The target is ferredoxin.

Target sequence: MKVTLIPERCIACGLCQTYSDLFDYHDNGIVKFYQDDQLLAKEVESQPEILEAIKNCPTRALLKD

Starting antibody Fv (chains H: and L:, each numbered sequentially): VH: EVKLQESGPGLVAPSQSLSITCTVSGFSLTKYAVNWVRQPPGKGLEWLGMIRLRGTTLYNSALKSRLSISKDNSKSQVFLKMNSLQTDDTARYYCARDGHKDRPNAMDYWGQGTSVTVSS VL: DIELTQSPASLAVSLGQRATISCRASKSIELNGIKLLFWYQQKPGQPPKLLIYLASKRASGVPDRFWGSGSGTDFTLNIHPVEEEDAATYYCQHRWGYNRTFGAGTKLEIK

Here is the predicted structure of the unmutated complex.
């Protein structure tokens, strides 16, 4: 599945990393992918934890196809 | 058994720096974020900042210029440094773990805290 | 920054009765049903202990007599029936945005 980040929607709550190691944060708390500061979309294997992070993002800054 | 324990200097002179160590056991600092919180005597809780799994830090914006949080994953230690102490920095200082997927975003385990007095 | 206002500052409740503690946020801390509010209990001489996460979910080992509710800007912690061991100060906290603000606390005393 393809996961897309919308950084401008992110409120720096930190909730997504508590679900999945796919996510990390810039120094300002805004979401990014682990080990990639600039990528906004990534093809990943579907995992329950990633689906939970997407579902529980309050501002829908994380999307799946 | 999840455990956190703070160790600090007890007494610090004004204008000096504070260094506190949080030693953890029962979990890995590569899997859980850790927060710092302080409580002045007889007063409420104040969040100071946190360090996340991969070393990214976030600070209370009012205190950011004076704070530095770091860690050593191999020693299971998290460090708080605060510069330019004044008497109103007198407090009990706590470290607290962020919960994982079963208690997301919550501070689910706390240390006993260490008392710091800023006085001449 | 979002401020949390707890009320009352203190209350005294008889054994077996209900205690209700309010936490009001200066801006909404809820969107799409996700409520970034947390409750902690602190007994004298002890560190805080997590009670409620995400507004309404009880932490492990917390009895059913504690429950959280609310939405938007207005949240409550309820304790019913109140027992002797519930004498403590209760703090709300949010995790909306960069700062992780605590409320000023509500002290519960048993009559």
């Amino acid at each position: 599945m393809k996961v897309t980040l919308i950084p401008e929607r992110c409120i720096a709550c930190g909730l997504c990393q508590t679900y999945s190691d796919l996510f990390d944060y810039h120094d300002n708390g805004i979401v990014k992918f682990y080990q990639d500061d600039q990528l906004l979309a990534k093809e990943v294997e579907s995992q329950p934890e990633i689906l939970e992070a997407i579902k529980n993002c309050p501002t829908r800054a994380l999307l799946k196809d | 058994e999840v455990k956190l324990q703070e160790s600090g200097p007890g007494l610090v002179a004004p204008s000096q720096s504070l260094s506190i160590t949080c030693t953890v056991s029962g979990f890995s600092l590569t899997k859980y974020a850790v927060n710092w919180v302080r409580q002045p005597p007889g007063k409420g809780l104040e969040w100071l900042g946190m360090i996340r799994l991969r070393g990214t830090t976030l600070y209370n914006s009012a205190l950011k210029s004076r704070l530095s949080i770091s860690k050593d994953n191999s020693k299971s230690q998290v460090f708080l440094k605060m510069n330019s102490l004044q008497t109103d920095d007198t407090a009990r200082y706590y470290c607290a773990r962020d919960g994982h997927k079963d208690r997301p975003n919550a501070m689910d385990y706390w240390g006993q805290g260490t008392s710091v007095t800023v006085s001449s | 920054d979002i401020e949390l206002t707890q009320s009352p500052a203190s209350l005294a409740v008889s054994l077996g009765q209900r205690a209700t503690i309010s936490c009001r946020a200066s801006k909404s801390i809820e969107l799409n049903g996700i409520k970034l509010l947390f409750w902690y209990q602190q007994k004298p001489g002890q560190p805080p202990k997590l009670l409620i996460y995400l507004a309404s979910k009880r932490a492990s080992g917390v009895p059913d007599r504690f429950w959280g509710s609310g939405s938007g800007t207005d949240f409550t912690l309820n304790i019913h029936p109140v027992e002797e061991e519930d004498a403590a100060t209760y703090y709300c906290q949010h995790r909306w945005g960069y700062n992780r603000t605590f409320g000023a606390g509500t002290k519960l005393e048993i009559k």

Every structure and effect here is a computational prediction, unconfirmed by experiment.

## Mutant 1

The substitutions are H:R54->Y and L:Y98->A. Target residues carry no prefix: H:R54 hydrogen-bonds to the D21 and F23 backbone and rests on D24 and Y34, while L:Y98 touches A12 and N28, bonding to the latter's backbone.

Predicted affinity rises sharply over the starting design, making this the incumbent. H:Y54 keeps the D21 bond and lies against D21, D24 and Y34, whereas L:A98 hardly reaches the target. A flat ring may suit this patch better than flexible arginine, though either substitution could be responsible.

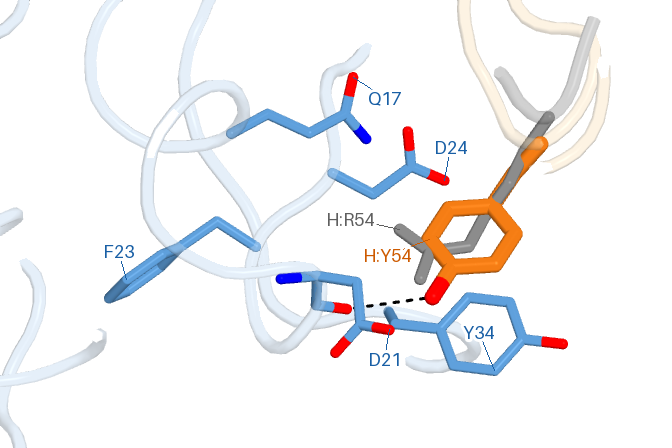
H:R54->Y near target D21, D24 and Y34, with the old side chain gray, the new one orange and target residues blue. Here and below, any dashes link polar atoms that lie close in one sampled model; only those that persist from model to model count as bonds in the text.

## Mutant 2

Next come H:R52->Y and L:G97->S. The CDR-H2 arginine leans on Y25, and the CDR-L3 glycine makes a backbone hydrogen bond with I11.

The mutant likely ranks above the incumbent and replaces it. L:S97 loses the I11 bond, but H:Y52 spreads across G14, Q17 and Y25, and nearby H:L58 reaches N28. The ring plausibly fills the space over side-chain-free G14.

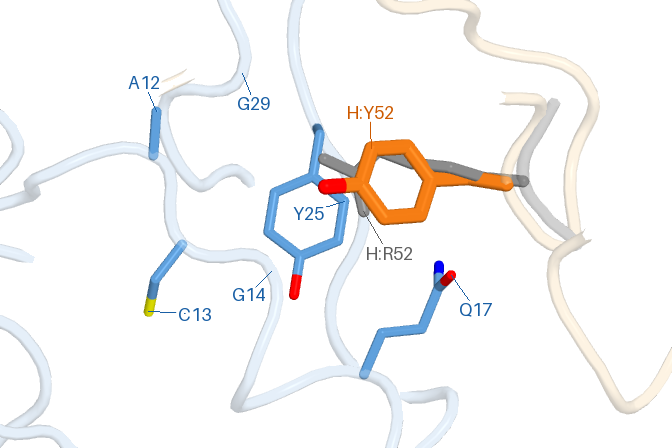
H:R52->Y beside target G14, Q17 and Y25.

## Mutant 3

H:Y52->Q replaces the ring covering G14, Q17 and Y25, and L:R95->V changes a residue that only brushes C13.

The pair makes for a much worse predicted binder. H:Q52 retains only Y25, and L:V95 stays marginal. Lost aromatic coverage is a reasonable explanation, though the valine may contribute.

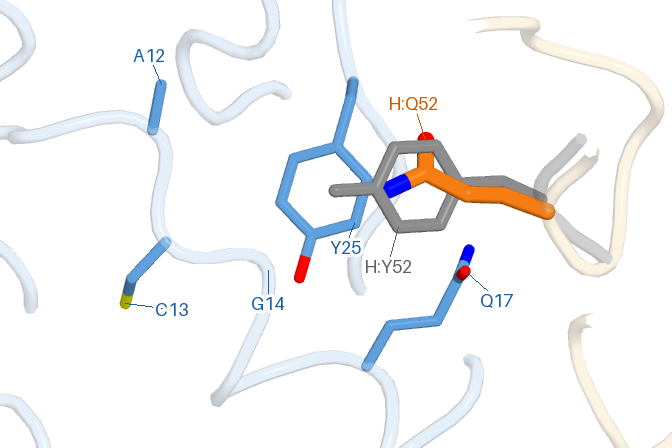
H:Y52->Q beside target G14, Q17 and Y25.

## Mutant 4

H:T56->K is combined with H:G99->F. The threonine sits against Y25 and bonds to its backbone; the CDR-H3 glycine grazes T18.

The modelled mutant badly underperforms the incumbent. H:K56 loses the bond and forms no salt bridge with nearby D24 or D27. H:F99 finds no stable contact, and H:K101 loses its hold on T18 and Y19, suggesting that the ring disturbs the loop.

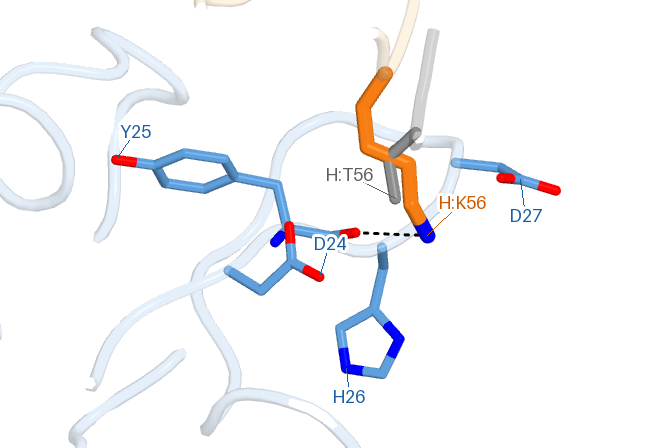
H:T56->K near target D24, Y25 and D27.

## Mutant 5

Here H:H100->K alters a residue at the fringe of T18, and L:L36->T shortens a CDR-L1 side chain resting on C13.

These substitutions are expected to leave the complex about as strong as before, so the incumbent stays. H:K100 remains peripheral and L:T36 merely skims P58. New contacts, including an H:K31 salt bridge to D21, may offset the lost packing.

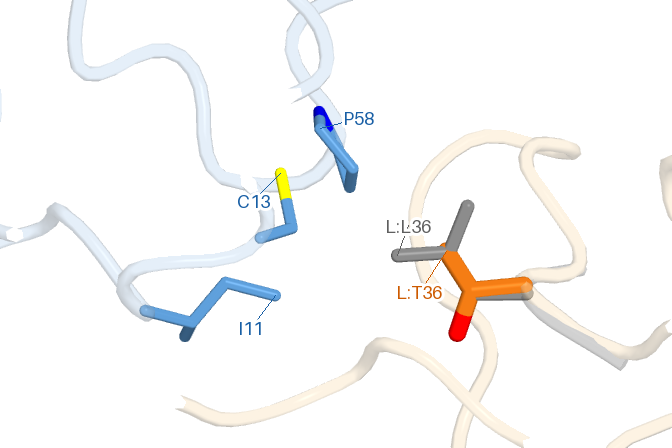
L:L36->T near target C13 and P58.

## Mutant 6

H:G99->E and L:L36->Y enlarge the glycine near T18 and the leucine on C13.

Predicted affinity falls steeply. H:E99 has no lasting target contact, L:Y36 sits on P58 instead of C13, and L:N32 loses its bond to the P58 backbone. Both mutants that give H:99 a side chain fare badly, hinting that the loop needs glycine's compactness or flexibility.

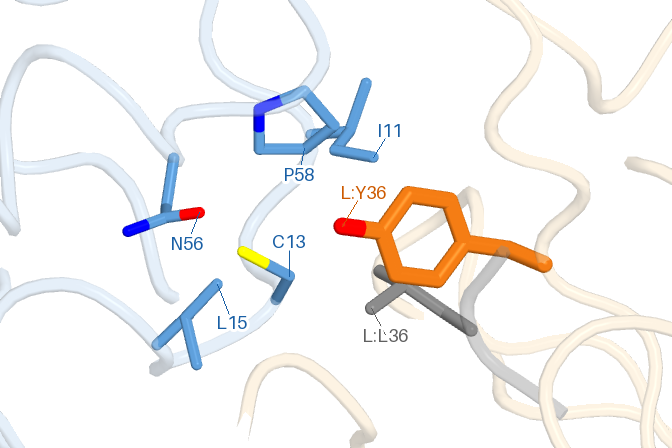
L:L36->Y near target C13, L15 and P58.

## Mutant 7

This mutant carries H:L53->F, H:Y54->R, L:N32->L and L:A98->L. H:L53 contacts Q17, H:Y54 covers D21, D24 and Y34, L:N32 bonds to the P58 backbone, and L:A98 scarcely touches anything.

It likely ranks far below the incumbent. H:F53 touches Q17 and D21 but loses the backbone bond to Q17, H:R54 leaves D24, L:L32 trades its bond for contact with R60, and L:L98 adds little. This fits a preference for tyrosine at H:54 without isolating it.

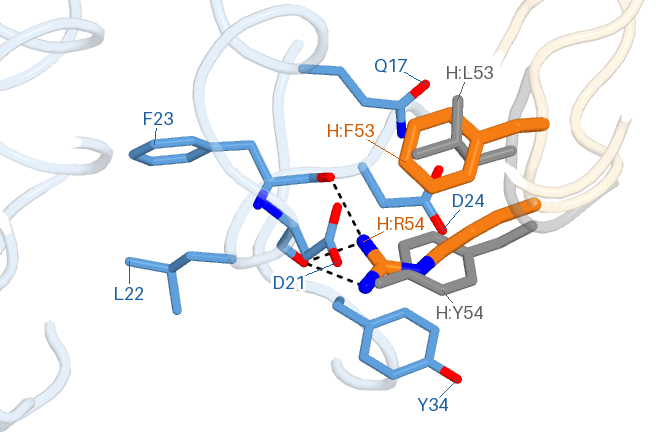
H:Y54->R and H:L53->F near target Q17, D21, D24 and Y34.

## Mutant 8

The substitutions are L:L31->W, L:N32->R, L:W96->M and L:R100->V. The original residues respectively touch P58 and T59, bond to P58, cover I11 and P58, and bond to the A12 and C13 backbone.

Together they make for a worse predicted binder. L:W31 keeps the same partners, L:M96 holds only I11, and L:V100 disengages. L:R32 bonds to the C57 backbone but sits close to R60, so charge repulsion and reduced P58 coverage are both suspects.

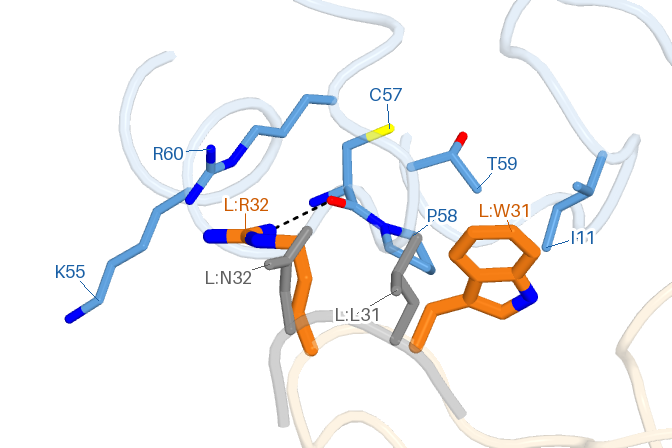
L:N32->R and L:L31->W near target C57, P58, T59 and R60.

## Mutant 9

H:P104->S changes a CDR-H3 proline lying on L15 and Y19, while L:S97->V changes a serine just within reach of I11 and A12.

In the model, the mutant falls well short of the incumbent. H:S104 loses contact, L:V97 meets I30, and the whole binder shifts, costing H:Y54 its D21 bond. Losing proline's rigidity or adding a branched side chain at L:97 could each unsettle the fit.

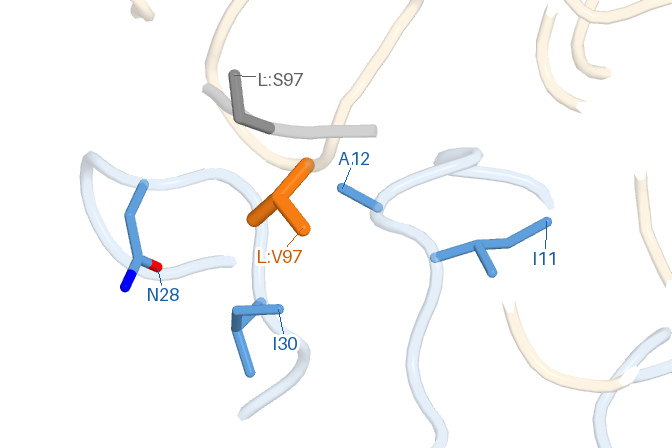
L:S97->V near target I11, A12 and I30, with the old binder overlaid on the new pose.

## Mutant 10

H:L53->V shortens the residue on Q17, and H:P104->F puts a ring in place of the proline on L15 and Y19.

The pair is expected to weaken the complex. H:F104 keeps both partners, but H:V53 loses the backbone bond to Q17, and the flanking tyrosines shed contacts with Q17 and D21. Branched valine may distort CDR-H2, or CDR-H3 may miss proline's shape.

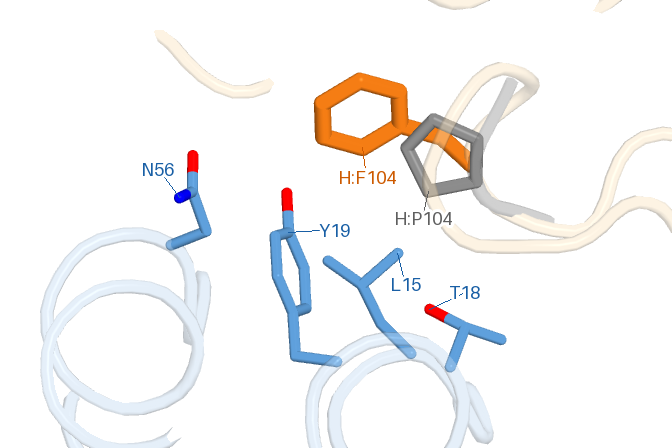
H:P104->F beside target L15 and Y19.

## Mutant 11

This one combines H:L53->K, H:H100->G, H:R103->T and L:L31->G. H:L53 contacts Q17 and L:L31 rests on P58 and T59; H:H100 grazes T18, and H:R103 has no consistent partner.

Predicted affinity rises, and all these substitutions pass into the new incumbent. H:K53 bonds to the Q17 backbone and forms a salt bridge with D21, as suits a long cationic side chain beside an acid. H:G100 and H:T103 remain peripheral. L:G31 gives up its packing but may free its neighbour L:N32, which gains bonds to the K55 and C57 backbone. The credit cannot be divided.

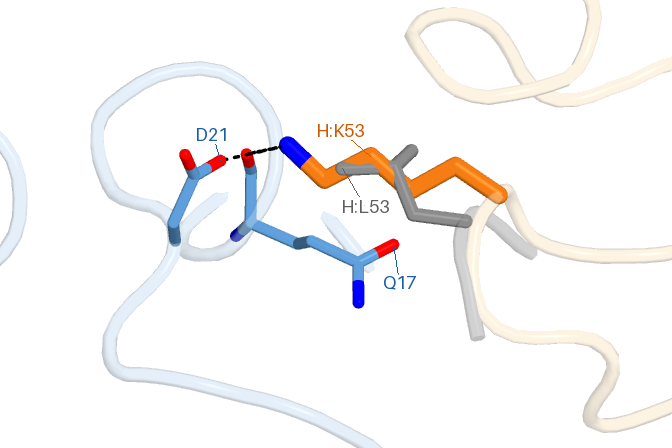
H:L53->K beside target Q17 and D21.

## Mutant 12

H:Y52->F removes the hydroxyl from the ring on G14 and Y25. H:N105->G removes a side chain that bonds to the C13 backbone and touches L15.

The mutant likely ranks alongside the incumbent, which is retained. H:F52 keeps the same partners, suggesting that the ring matters more than the hydroxyl. H:G105 loses the bond and most contact with L15, which L:L36 now covers.

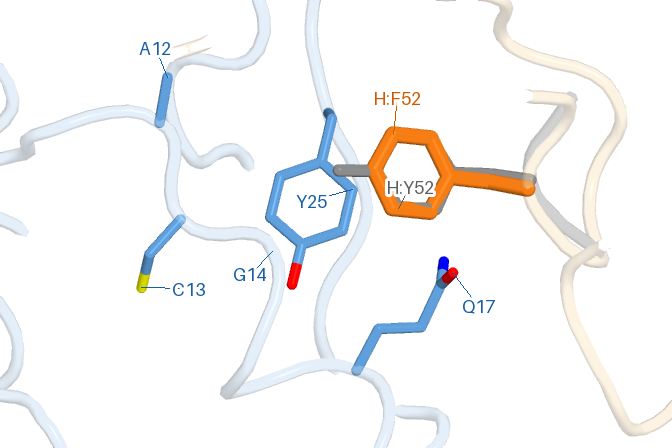
H:Y52->F beside target G14 and Y25.

## Mutant 13

The substitutions are H:N105->S, L:L36->W, L:S97->F and L:A98->M. H:N105 engages C13 and L15, L:L36 touches C13 and P58, and the small CDR-L3 pair sits loosely near I11 and A12.

They make for a far worse predicted binder, although L:W36 adds L15, L:F97 bonds to I11 and L:M98 reaches N28. H:S105 loses its bond, and L:N32 parts from R60. Since glycine is tolerated at H:105, light-chain crowding seems the likelier cause, though the contacts don't establish it.

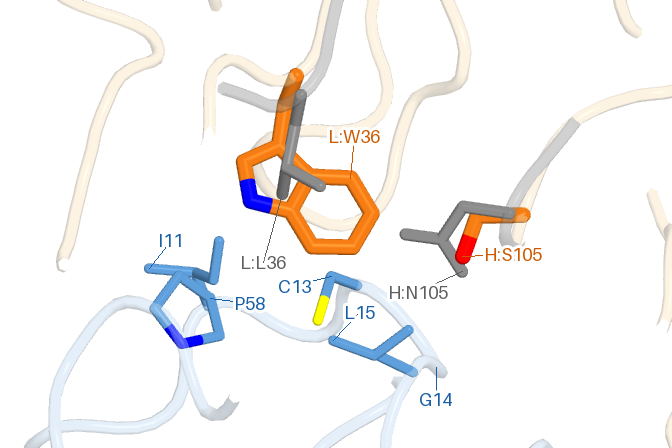
L:L36->W and H:N105->S near target C13, L15 and P58.

## Mutant 14

H:T57->E changes a residue barely touching D27. L:R95->K changes an arginine that, in this incumbent, lies against C13 and bonds to its backbone.

The modelled mutant performs like the incumbent and is not kept. H:E57 stays peripheral and L:K95 loses the bond, which therefore looks dispensable, at least with a long cationic replacement.

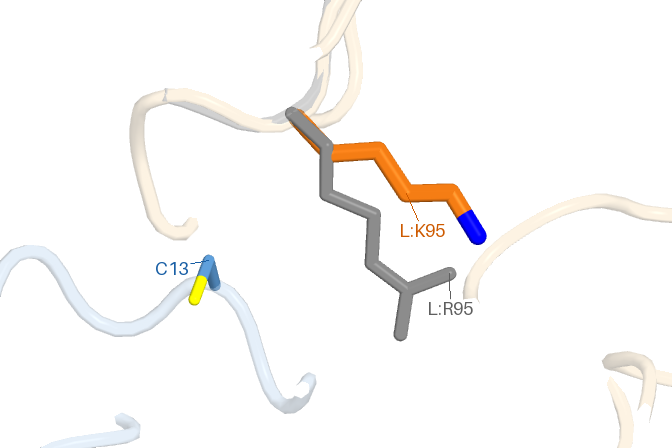
L:R95->K near target C13.

## Mutant 15

L:N32->P replaces a residue bonded to K55, C57, P58 and R60, and L:R100->V replaces one bonded to A12 and C13.

The substitutions are expected to leave the complex's strength roughly unchanged, and the incumbent stands. Yet L:P32 only grazes P58 and R60, and L:V100 loses contact. The contacts don't explain this tolerance; perhaps these bonds gain little over bonds to water.

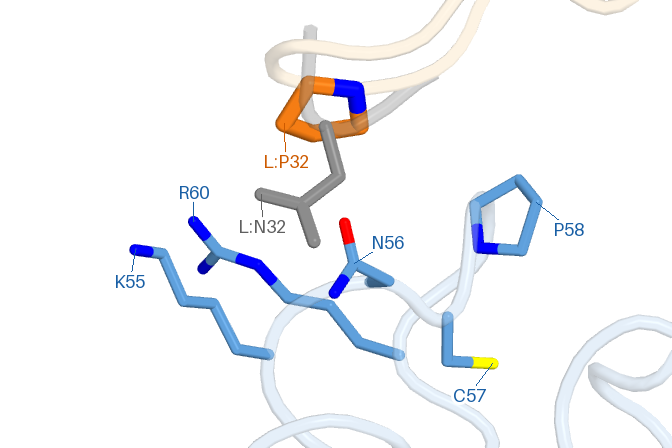
L:N32->P near target K55, C57, P58 and R60.

## Mutant 16

H:Y52->S and H:Y54->D replace the rings on G14 and Y25 and on Q17, D21, D24 and Y34. H:G99->L enlarges the glycine near T18, and L:R95->G removes the arginine on C13.

Predicted affinity drops heavily. H:S52 leaves its patch, and H:D54 bonds to Q17 but puts negative charge beside D24. H:L99 and L:G95 hardly touch the target, and H:K101 loses Y19. Lost ring packing, repulsion and a disturbed CDR-H3 could all contribute.

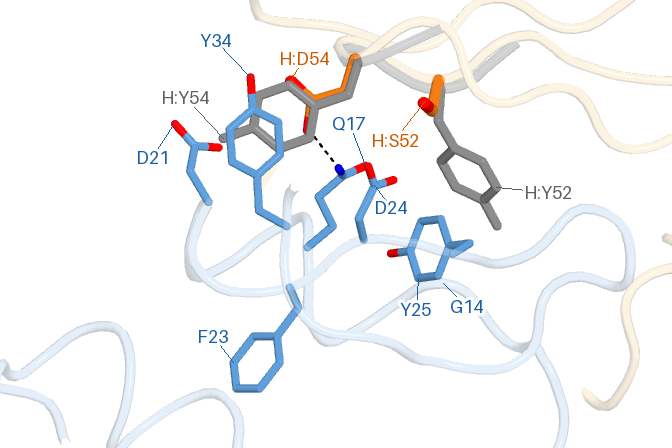
H:Y54->D and H:Y52->S near target G14, Q17, D24 and Y25.

## What the predictions favor

The best design is mutant 11, predicted to bind far better than the start. It carries H:R52->Y, H:L53->K, H:R54->Y, H:H100->G, H:R103->T, L:L31->G, L:G97->S and L:Y98->A.

Final sequence: VH: EVKLQESGPGLVAPSQSLSITCTVSGFSLTKYAVNWVRQPPGKGLEWLGMIYKYGTTLYNSALKSRLSISKDNSKSQVFLKMNSLQTDDTARYYCARDGGKDTPNAMDYWGQGTSVTVSS VL: DIELTQSPASLAVSLGQRATISCRASKSIEGNGIKLLFWYQQKPGQPPKLLIYLASKRASGVPDRFWGSGSGTDFTLNIHPVEEEDAATYYCQHRWSANRTFGAGTKLEIK

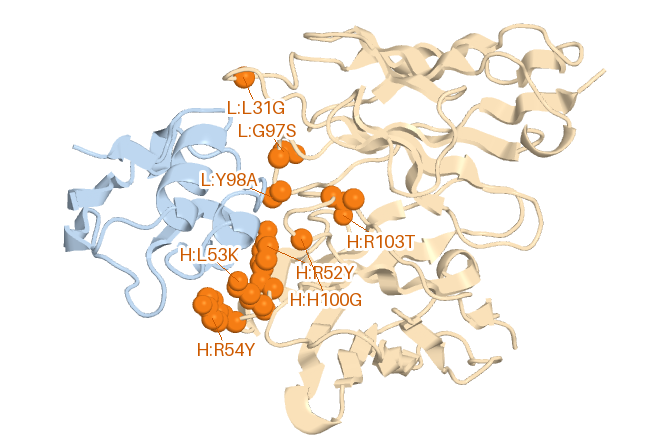
The final complex, with the target pale blue, the binder pale orange and side chains that differ from the start as orange spheres.

Substitutions always come in groups here, so individual preferences are inferences. The predictions favor an interface centred on CDR-H2: an aromatic ring at H:52 over G14 and Y25, lysine at H:53 for Q17 and D21, tyrosine at H:54 across D21, D24 and Y34, and threonine at H:56 bonding to the Y25 backbone. In CDR-H3, they favor keeping H:G99 and H:P104, with H:K101 against Y19 and paired with E52.

On the light chain, L:I34, L:L36 and L:W96 supply hydrophobic cover around P58, while L:97 and L:98 do best small. The hydrogen bonds from L:N32, L:R95, L:R100 and H:N105 appear negotiable, since each can be lost in a mutant with no clear predicted cost.

The predictions argue against losing the CDR-H2 rings, adding a side chain at H:99, placing large aromatics at L:36, and setting like charges beside target D24 or R60.